The target is a DUF3617 family protein from Pseudocitrobacter faecalis.

Target sequence: MKRVKLAAILAFTLAGSHSAMALDIQPGEWVTDHNGKTKVTCYDAAAIKHLKEMKKGKKIKAGKCVTDIKDNSSTHQNTETYCKTPDKEFLIAMDMTKTSETEVKIKVKMDITLDGKTSSAEEEMVQKFVSAQCTAPSKSTAK

Starting binder sequence: MDELEKFIDAIKDKIGSDDDPGRAFYKMLRQLVDFYRQGKLDPEELEEMLIALYAAYNQIFSSR

Predicted starting complex, target first:
Amino acid sequence: MKRVKLAAILAFTLAGSHSAMALDIQPGEWVTDHNGKTKVTCYDAAAIKHLKEMKKGKKIKAGKCVTDIKDNSSTHQNTETYCKTPDKEFLIAMDMTKTSETEVKIKVKMDITLDGKTSSAEEEMVQKFVSAQCTAPSKSTAK
Amino acid sequence: MDELEKFIDAIKDKIGSDDDPGRAFYKMLRQLVDFYRQGKLDPEELEEMLIALYAAYNQIFSSR
Repeated sequence: MKRVKLAAILAFTLAGSHSAMALDIQPGEWVTDHNGKTKVTCYDAAAIKHLKEMKKGKKIKAGKCVTDIKDNSSTHQNTETYCKTPDKEFLIAMDMTKTSETEVKIKVKMDITLDGKTSSAEEEMVQKFVSAQCTAPSKSTAK
Repeated sequence: MDELEKFIDAIKDKIGSDDDPGRAFYKMLRQLVDFYRQGKLDPEELEEMLIALYAAYNQIFSSR
């Protein structure tokens, strides 16, 4: 009657190599809220494609800045854009966390260091799903 | 009109009005522009930092 521990159950559902691990946002109309101000935001196919292209560990160079994809899983995305010169540093970090299938929490932080002194700004927003169809016009409908 | 000033104005227009949650980025934009006006950032540094800020904005508010 004793169970066979771990016996031959090497069938492992280890983190499969998903070819496109990415924040899983349902396409459609969402409402973004920041301090009581709201706006309709549409996550269309192009936006979803962009999220999928941000593979964890990828570094994207643009001029003197590098964007580092720190995490991009089904429930969380974290990116950092870092620009450095000999005497100045700039960081912008974005954290997107699915708190449910219909809600995403977004945190944005900007740090700028000049002469060894850092100035910071932070903002937090929430996005909530409304429907699978966007009411706002989309340029993607035109080819 | 100065090319950098046109770029700043374009980003301000995209970030939107006072009633728009995209205004969350306005404080960050103003911080960068203020440093530039104080002579603490050169034009190329400001442009690079604004591009990065705008990319973050677009990730949240891409209008497609």

Every structure and binding outcome here comes from computation rather than measurement.

## Trial 1: Phe35 and Leu53

The binder receives methionine in place of Phe35 and serine in place of Leu53. Phe35, in helix 2, rests against target Ile112, Leu114 and Ser119; Leu53, in helix 3, grazes target Ile92.

Against the starting design, this variant loses heavily on predicted affinity. No reliable bound arrangement emerges. Both substitutions remove hydrophobic bulk, so either could be responsible.

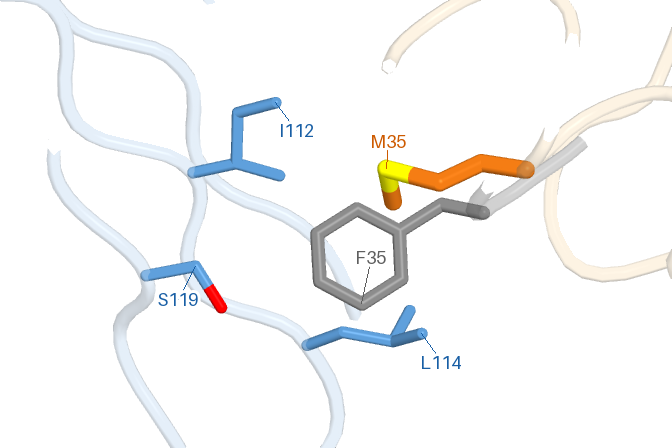
Methionine in place of Phe35 near target Ile112, Leu114 and Ser119, with the old side chain gray, the new one orange and target residues blue. Only one of the repeated predictions is pictured each time, with dashes for its possible hydrogen bonds; the text goes by what most predictions agree on, which may be fewer bonds.

## Trial 2: Met28 and Glu48

Tyrosine goes in place of Met28, and arginine in place of Glu48. Met28, in helix 2, lies across target strand residues Val108 to Met110 and Ala121 to Glu123. Glu48, in helix 3, brushes target Gly63, Lys64 and Cys65.

According to the prediction, the pair makes the binder much worse at holding the target. The model cannot place it with confidence. A rigid ring may not fit where flexible methionine does, or arginine may repel target Lys64.

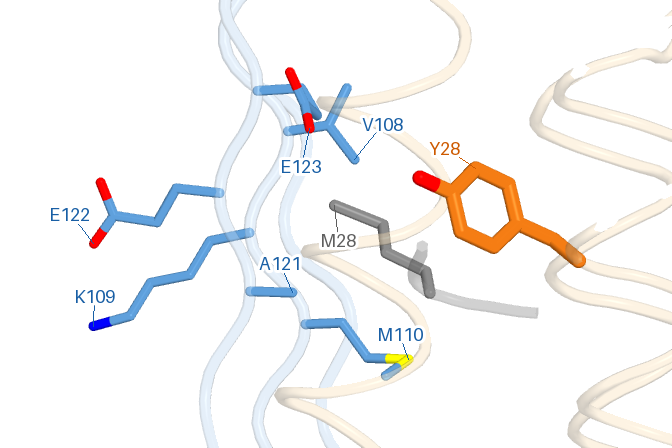
Tyrosine in place of Met28, overlaid on the earlier pose, beside target Val108 to Met110 and Ala121 to Glu123.

## Trial 3: Ile60

This trial puts arginine in place of Ile60, which nestles against target Met94, Ile106 and Met125 from helix 3 and hydrogen-bonds through its backbone to target Gln127.

Arginine likely makes this a far looser binder than the starting design. No dependable pose is found, probably because a long, charged side chain is costly to bury among hydrophobic neighbors.

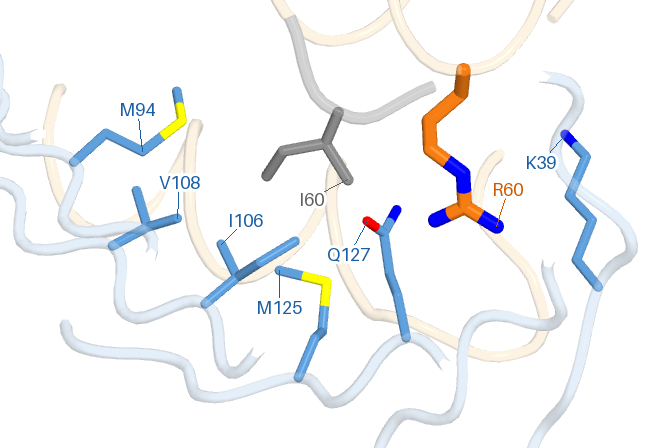
Arginine in place of Ile60, overlaid on the earlier pose, near target Met94, Ile106, Met125 and Gln127.

## Trial 4: Pro21 and Met28

Here the binder takes methionine in place of Pro21 and glutamate in place of Met28. Pro21, in a loop, touches target Thr32, His34 and Lys37 to Lys39; Met28 spans the strands around target Met110 and Ala121.

The predicted effect on binding is strongly negative. Met21 stays near the same site, while Glu28 meets target Met110, Ile112 and Ala121, a nonpolar setting that plausibly penalizes its charge. The binder's loop also loses its bonds to target Lys37 and Lys39. This trial cannot separate the two substitutions.

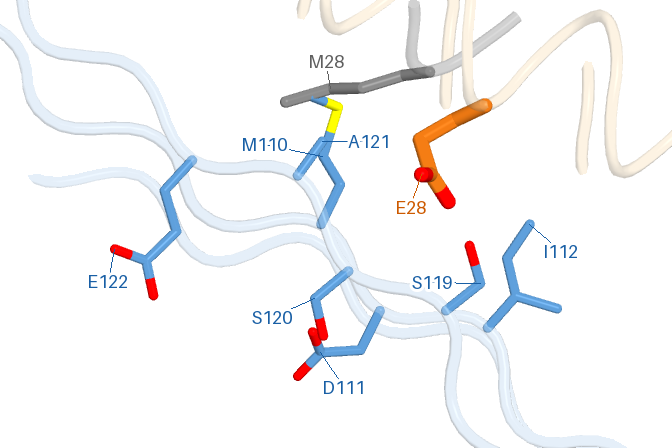
Glutamate in place of Met28, with target Met110, Ile112 and Ala121 among the residues drawn.

## Trial 5: Phe61

The substitution is lysine in place of Phe61, a helix 3 residue leaning on target Thr32 and Met125.

Once it is made, the modelled interaction is severely undermined. The binder's position becomes uncertain. Lysine probably cannot replace the ring's broad nonpolar surface, and it brings positive charge near target Lys39.

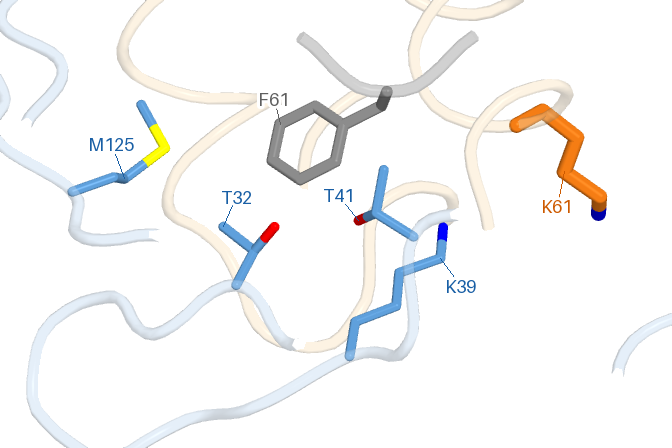
Lysine in place of Phe61, overlaid on the earlier pose, with target Thr32, Lys39, Thr41 and Met125.

## Trial 6: Glu45

Isoleucine goes in place of Glu45, in helix 3. The glutamate forms a salt bridge with target Lys88 but also sits near the negative charge of target Asp87.

Adding isoleucine should leave predicted binding about the same. Ile45 contacts target Lys64, Cys83 and Phe90, so new packing and relief from repulsion may offset the lost salt bridge. The starting design remains the current lead.

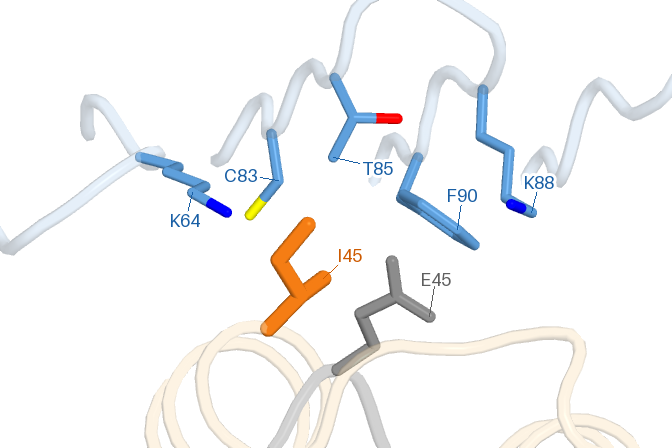
Isoleucine in place of Glu45, with target Lys64, Cys83, Thr85, Lys88 and Phe90.

## Trial 7: Leu53 and Tyr57

Helix 3 receives phenylalanine in place of both Leu53 and Tyr57, which only skim target Ile92 and Lys39, respectively.

Against the current lead, the variant loses badly on predicted affinity. Phe53 just reaches target Ile92 and Met110, and Phe57 makes no lasting contact. These small changes hardly explain the drop; the binder's own packing may be disturbed, or the tyrosine hydroxyl may matter.

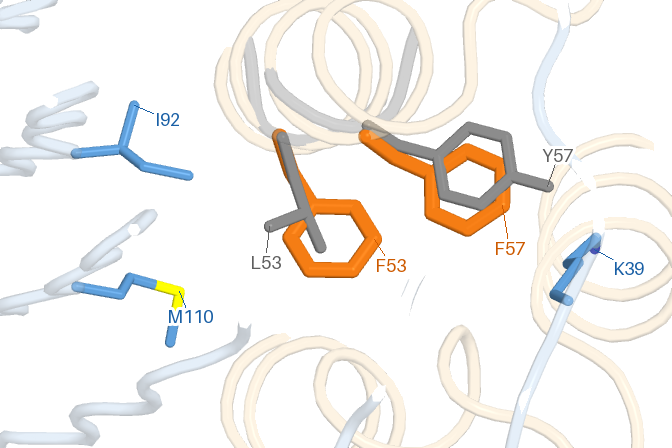
Phenylalanine in place of Leu53 and Tyr57, with target Lys39, Ile92 and Met110.

## Trial 8: Gly16

This trial puts aspartate in place of Gly16, a loop residue with no consistent target contact.

According to the prediction, aspartate makes the binder better at holding the target, and this variant becomes the current lead. Asp16 only grazes target Lys39, but nearby contacts shift. Binder Gly22 gains a backbone hydrogen bond to target Glu123, and binder Arg23 bonds to target His34, while the bonds from binder Asp18 and Asp20 to target Lys37 and Lys39 disappear. The benefit may come from reseating the loop.

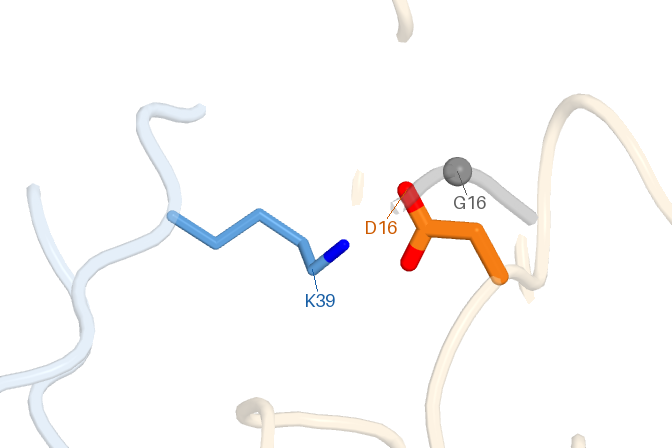
Aspartate in place of Gly16, with target Lys39.

## Trial 9: Ala24

Lysine goes in place of Ala24, in helix 2. In the current lead, this alanine sits against target Ala121 to Glu123, with a backbone hydrogen bond to Glu123.

Lysine likely makes this a much looser binder than the current lead. It forms a salt bridge with target Glu123, but the backbone bond goes, as do the hydrogen bonds from binder Gly22 and Arg23. A small side chain probably allows a close approach that is worth more than the charge pair.

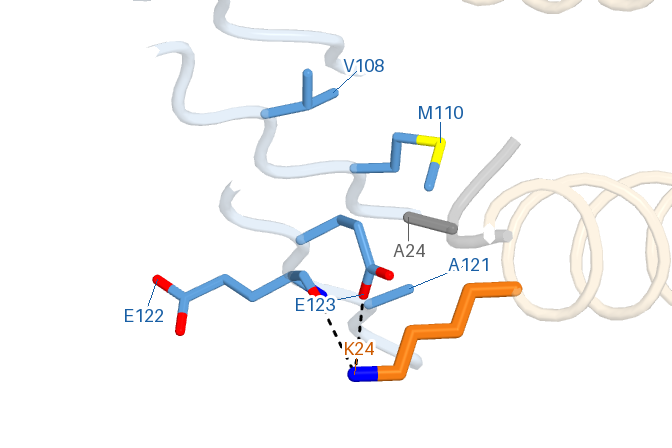
Lysine in place of Ala24, with target Val108, Met110 and Ala121 to Glu123.

## Trial 10: Gly22 and Ala52

The binder takes methionine in place of Gly22 and valine in place of Ala52. The loop glycine bonds through its backbone to target Glu123; Ala52, in helix 3, lightly touches target Thr81, Cys83 and Ile92.

The predicted effect on binding is negative. Val52 fits against target Cys65, Thr81, Cys83 and Phe90, but Met22 has no stable contact, and binder Arg23 leaves target His34. Disruption of the loop may outweigh the added packing, though neither substitution is tested alone.

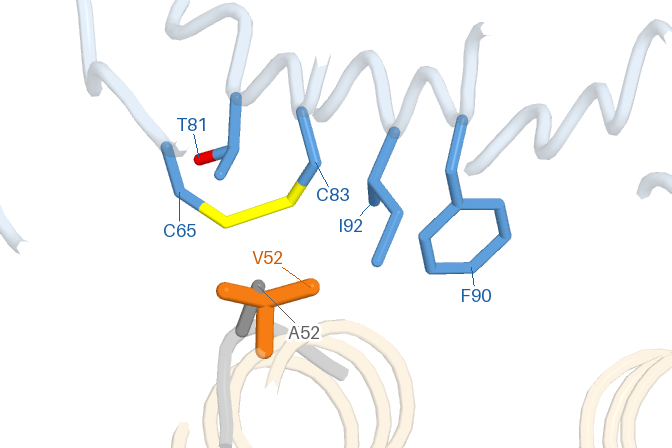
Valine in place of Ala52, with target Cys65, Thr81, Cys83, Phe90 and Ile92.

## Trial 11: Glu48 and Gln59

Helix 3 receives aspartate in place of Glu48 and histidine in place of Gln59. Glu48 now hydrogen-bonds to the backbone of target Lys64. Gln59 touches target Met54 and Met94 and hydrogen-bonds to target Gln77.

Once both are made, the modelled interaction is strengthened, and they join Asp16 in the current lead. Asp48 only brushes target Lys64, Cys65 and Cys83, while His59 keeps glutamine's partners. A flat ring may suit the methionines, but the contacts neither explain the gain nor show which substitution supplies it.

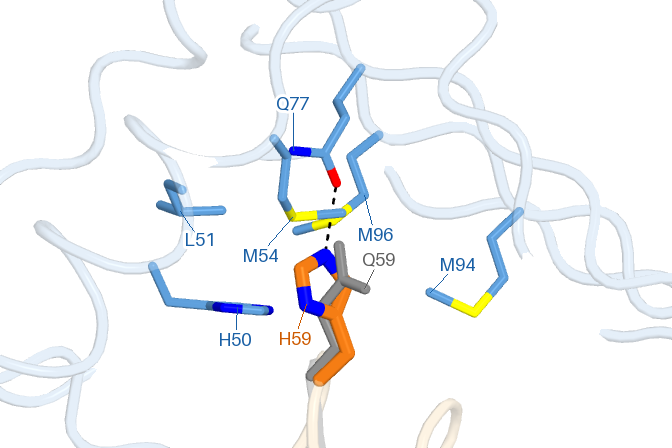
Histidine in place of Gln59, with target Met54, Gln77 and Met94 among the residues drawn.

## Trial 12: Asp20

The substitution is proline in place of Asp20, a loop residue that now only skims target His34, Lys37, Lys39 and Glu123.

Adding proline should make binding much weaker in the model. Pro20 touches target Lys37, but binder Pro21 and Gly22 lose their backbone bonds to target Lys39 and Glu123. Proline restricts backbone angles, and probably forces the loop out of a favorable shape.

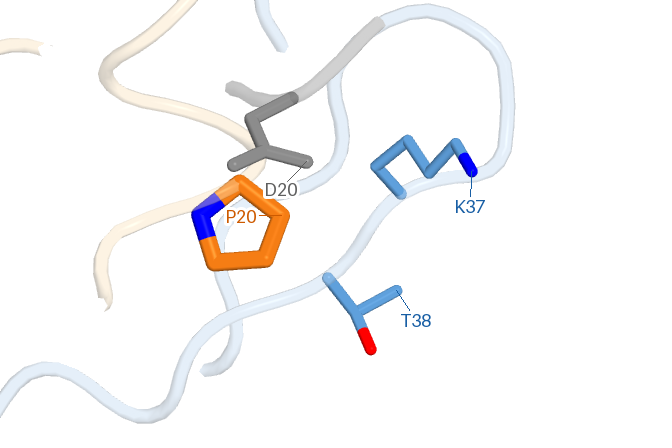
Proline in place of Asp20, with the old binder overlaid on the new pose, beside target Lys37 and Thr38.

## Trial 13: Ile60

This trial puts valine in place of Ile60, which in the current lead contacts target Met94 and Ile106, with backbone bonds to target Thr41 and Gln127.

Against the current lead, the valine variant loses on predicted affinity. Val60 keeps the hydrophobic partners and reaches target Met125, but its bond to Thr41 goes. Being a carbon smaller, it may underfill the site. Together with the arginine result, this suggests that both size and nonpolar character matter.

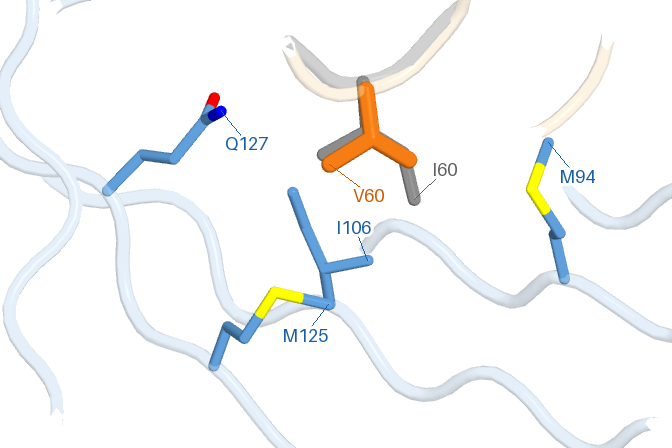
Valine in place of Ile60, with target Met94, Ile106, Met125 and Gln127.

## Trial 14: Gln31 and Leu32

Helix 2 receives lysine in place of Gln31, which touches target Ser119, and isoleucine in place of Leu32, which rests on target Phe90 and Ile112.

According to the prediction, the pair makes the binder far worse at holding the target. Lys31 still meets Ser119, but Ile32 keeps only Phe90, and binder Pro21 loses part of its grip. Isoleucine branches closer to the backbone, which may spoil the fit, although lysine could also contribute.

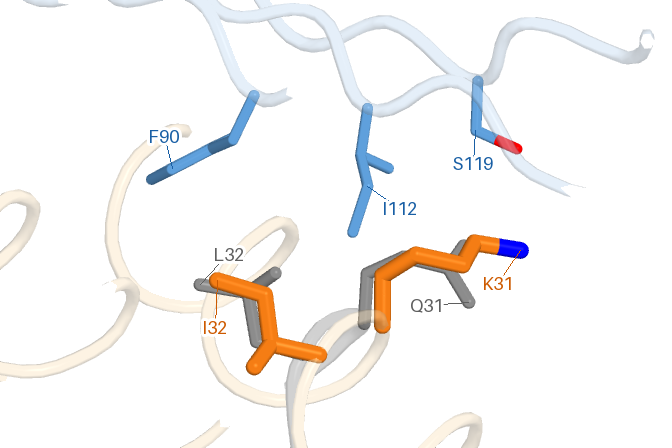
Lysine in place of Gln31 and isoleucine in place of Leu32, with target Phe90, Ile112 and Ser119.

## Trial 15: Phe35 and Ser62

Tyrosine goes in place of Phe35, which lies against target Ile112 and Leu114. Proline goes in place of Ser62, a loop residue grazing target Thr41 and Cys42.

The pair likely makes this a looser binder than the current lead. Tyr35 keeps its packing and hydrogen-bonds to target Ser119. Pro62 forms a backbone bond with target Cys42 and touches target Tyr43 and Ala47. Binder Pro21 loses its bond to target Lys39, but the contacts offer no clear explanation.

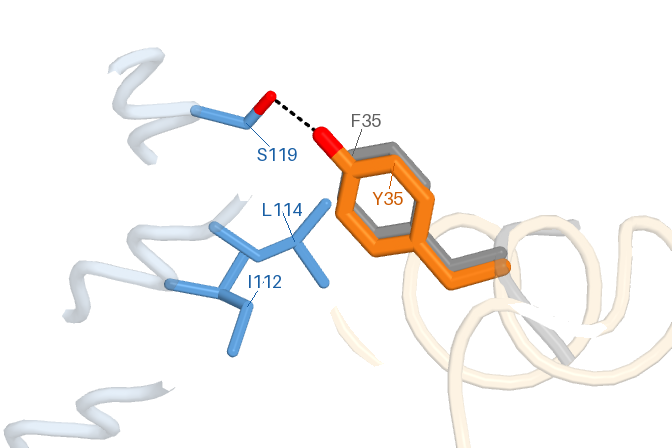
Tyrosine in place of Phe35, with target Ile112, Leu114 and Ser119.

## Trial 16: Pro21

The binder takes methionine in place of Pro21. The proline covers target Thr32 to His34 and Lys37 to Lys39, with a backbone bond to Lys39.

The predicted effect on binding is roughly neutral, and the current lead stays. Met21 moves to target Val108 and Glu123 to Met125. Binder Asp16 and Asp18 engage target Lys39 and Lys37, perhaps compensating for bonds lost by binder Gly22 and Arg23. This tolerance points toward Glu28 as the problem in trial 4, although the lead has since changed.

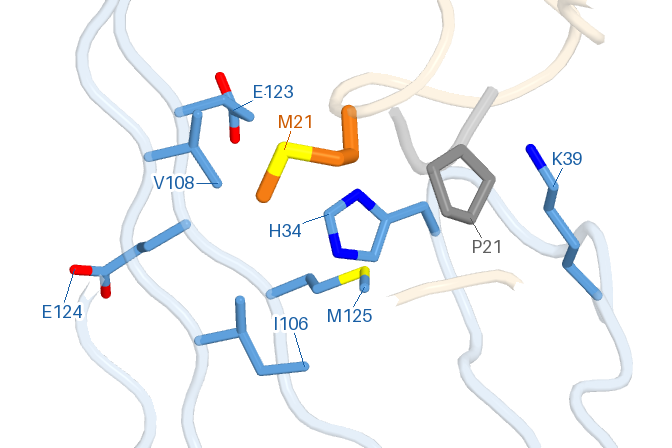
Methionine in place of Pro21, with target Val108 and Glu123 to Met125 among the residues drawn.

## Trial 17: Asp20 and Ser63

Proline goes in place of Asp20, and asparagine in place of Ser63. Both are loop positions: Asp20 lightly touches target His34, Lys37, Lys39 and Glu123, while Ser63 has no regular partner.

Once both are made, the modelled interaction is undermined. Neither new residue holds a target contact, and binder Pro21 again loses its backbone bond to target Lys39. Proline is the likelier cause, given its effect alone in trial 12.

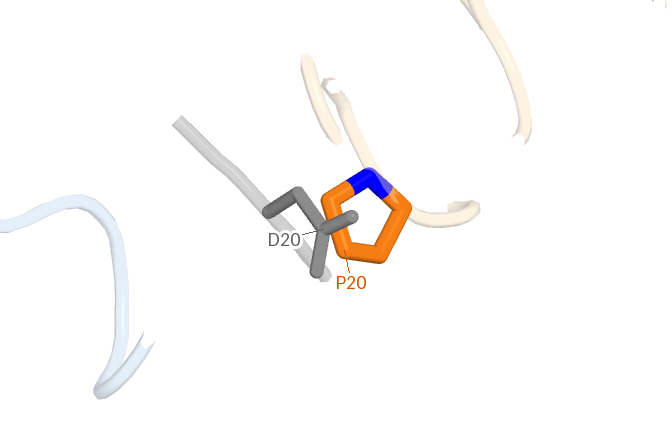
Proline in place of Asp20, with the old binder overlaid on the new pose and no target residue close enough to draw.

## What the target favors

The best design comes from trial 11 and carries Asp16, Asp48 and His59. It is predicted to bind far better than the starting design, with a confidently modelled interface.

Final binder sequence: MDELEKFIDAIKDKIDSDDDPGRAFYKMLRQLVDFYRQGKLDPEELEDMLIALYAAYNHIFSSR

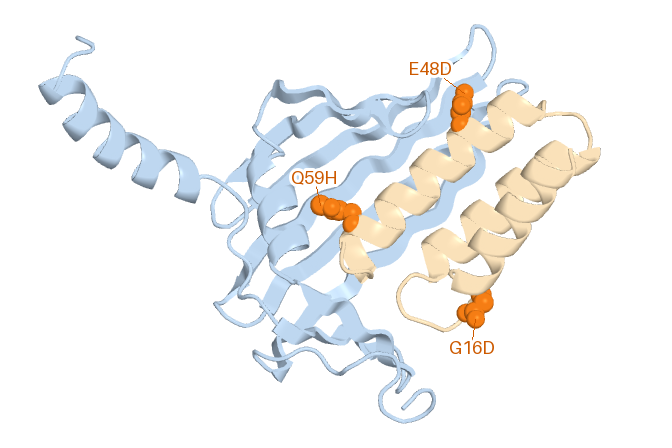
The final complex, with the target pale blue, the binder pale orange and the side chains that differ from the start as orange spheres.

The predictions favor hydrophobic side chains of the right shape along the target's strands. Binder Phe25, Met28, Leu32, Phe35 and Met49 cover target Phe90, Val108, Met110, Ile112 and Leu114. Binder Ile60 sits against target Met94 and Ile106, and Phe61 against target Met125. The evidence is clearest at positions 60 and 61, where single substitutions test it.

Around this core, the predictions favor a small residue at binder position 24, and Gly22 and Arg23 bonding to target Glu123 and His34. They also favor aspartate at binder position 16, and Asp48 paired with His59, whose ring meets target Met54, Gln77 and Met94. Position 21 accepts proline or methionine, and position 45 glutamate or isoleucine.

The changes to avoid, according to the predictions, are charge at binder positions 60 and 61 and probably 28, a smaller side chain at 60, lysine at 24 and proline at 20. Leu53 and Tyr57 are best kept too, although they are changed only in paired substitutions.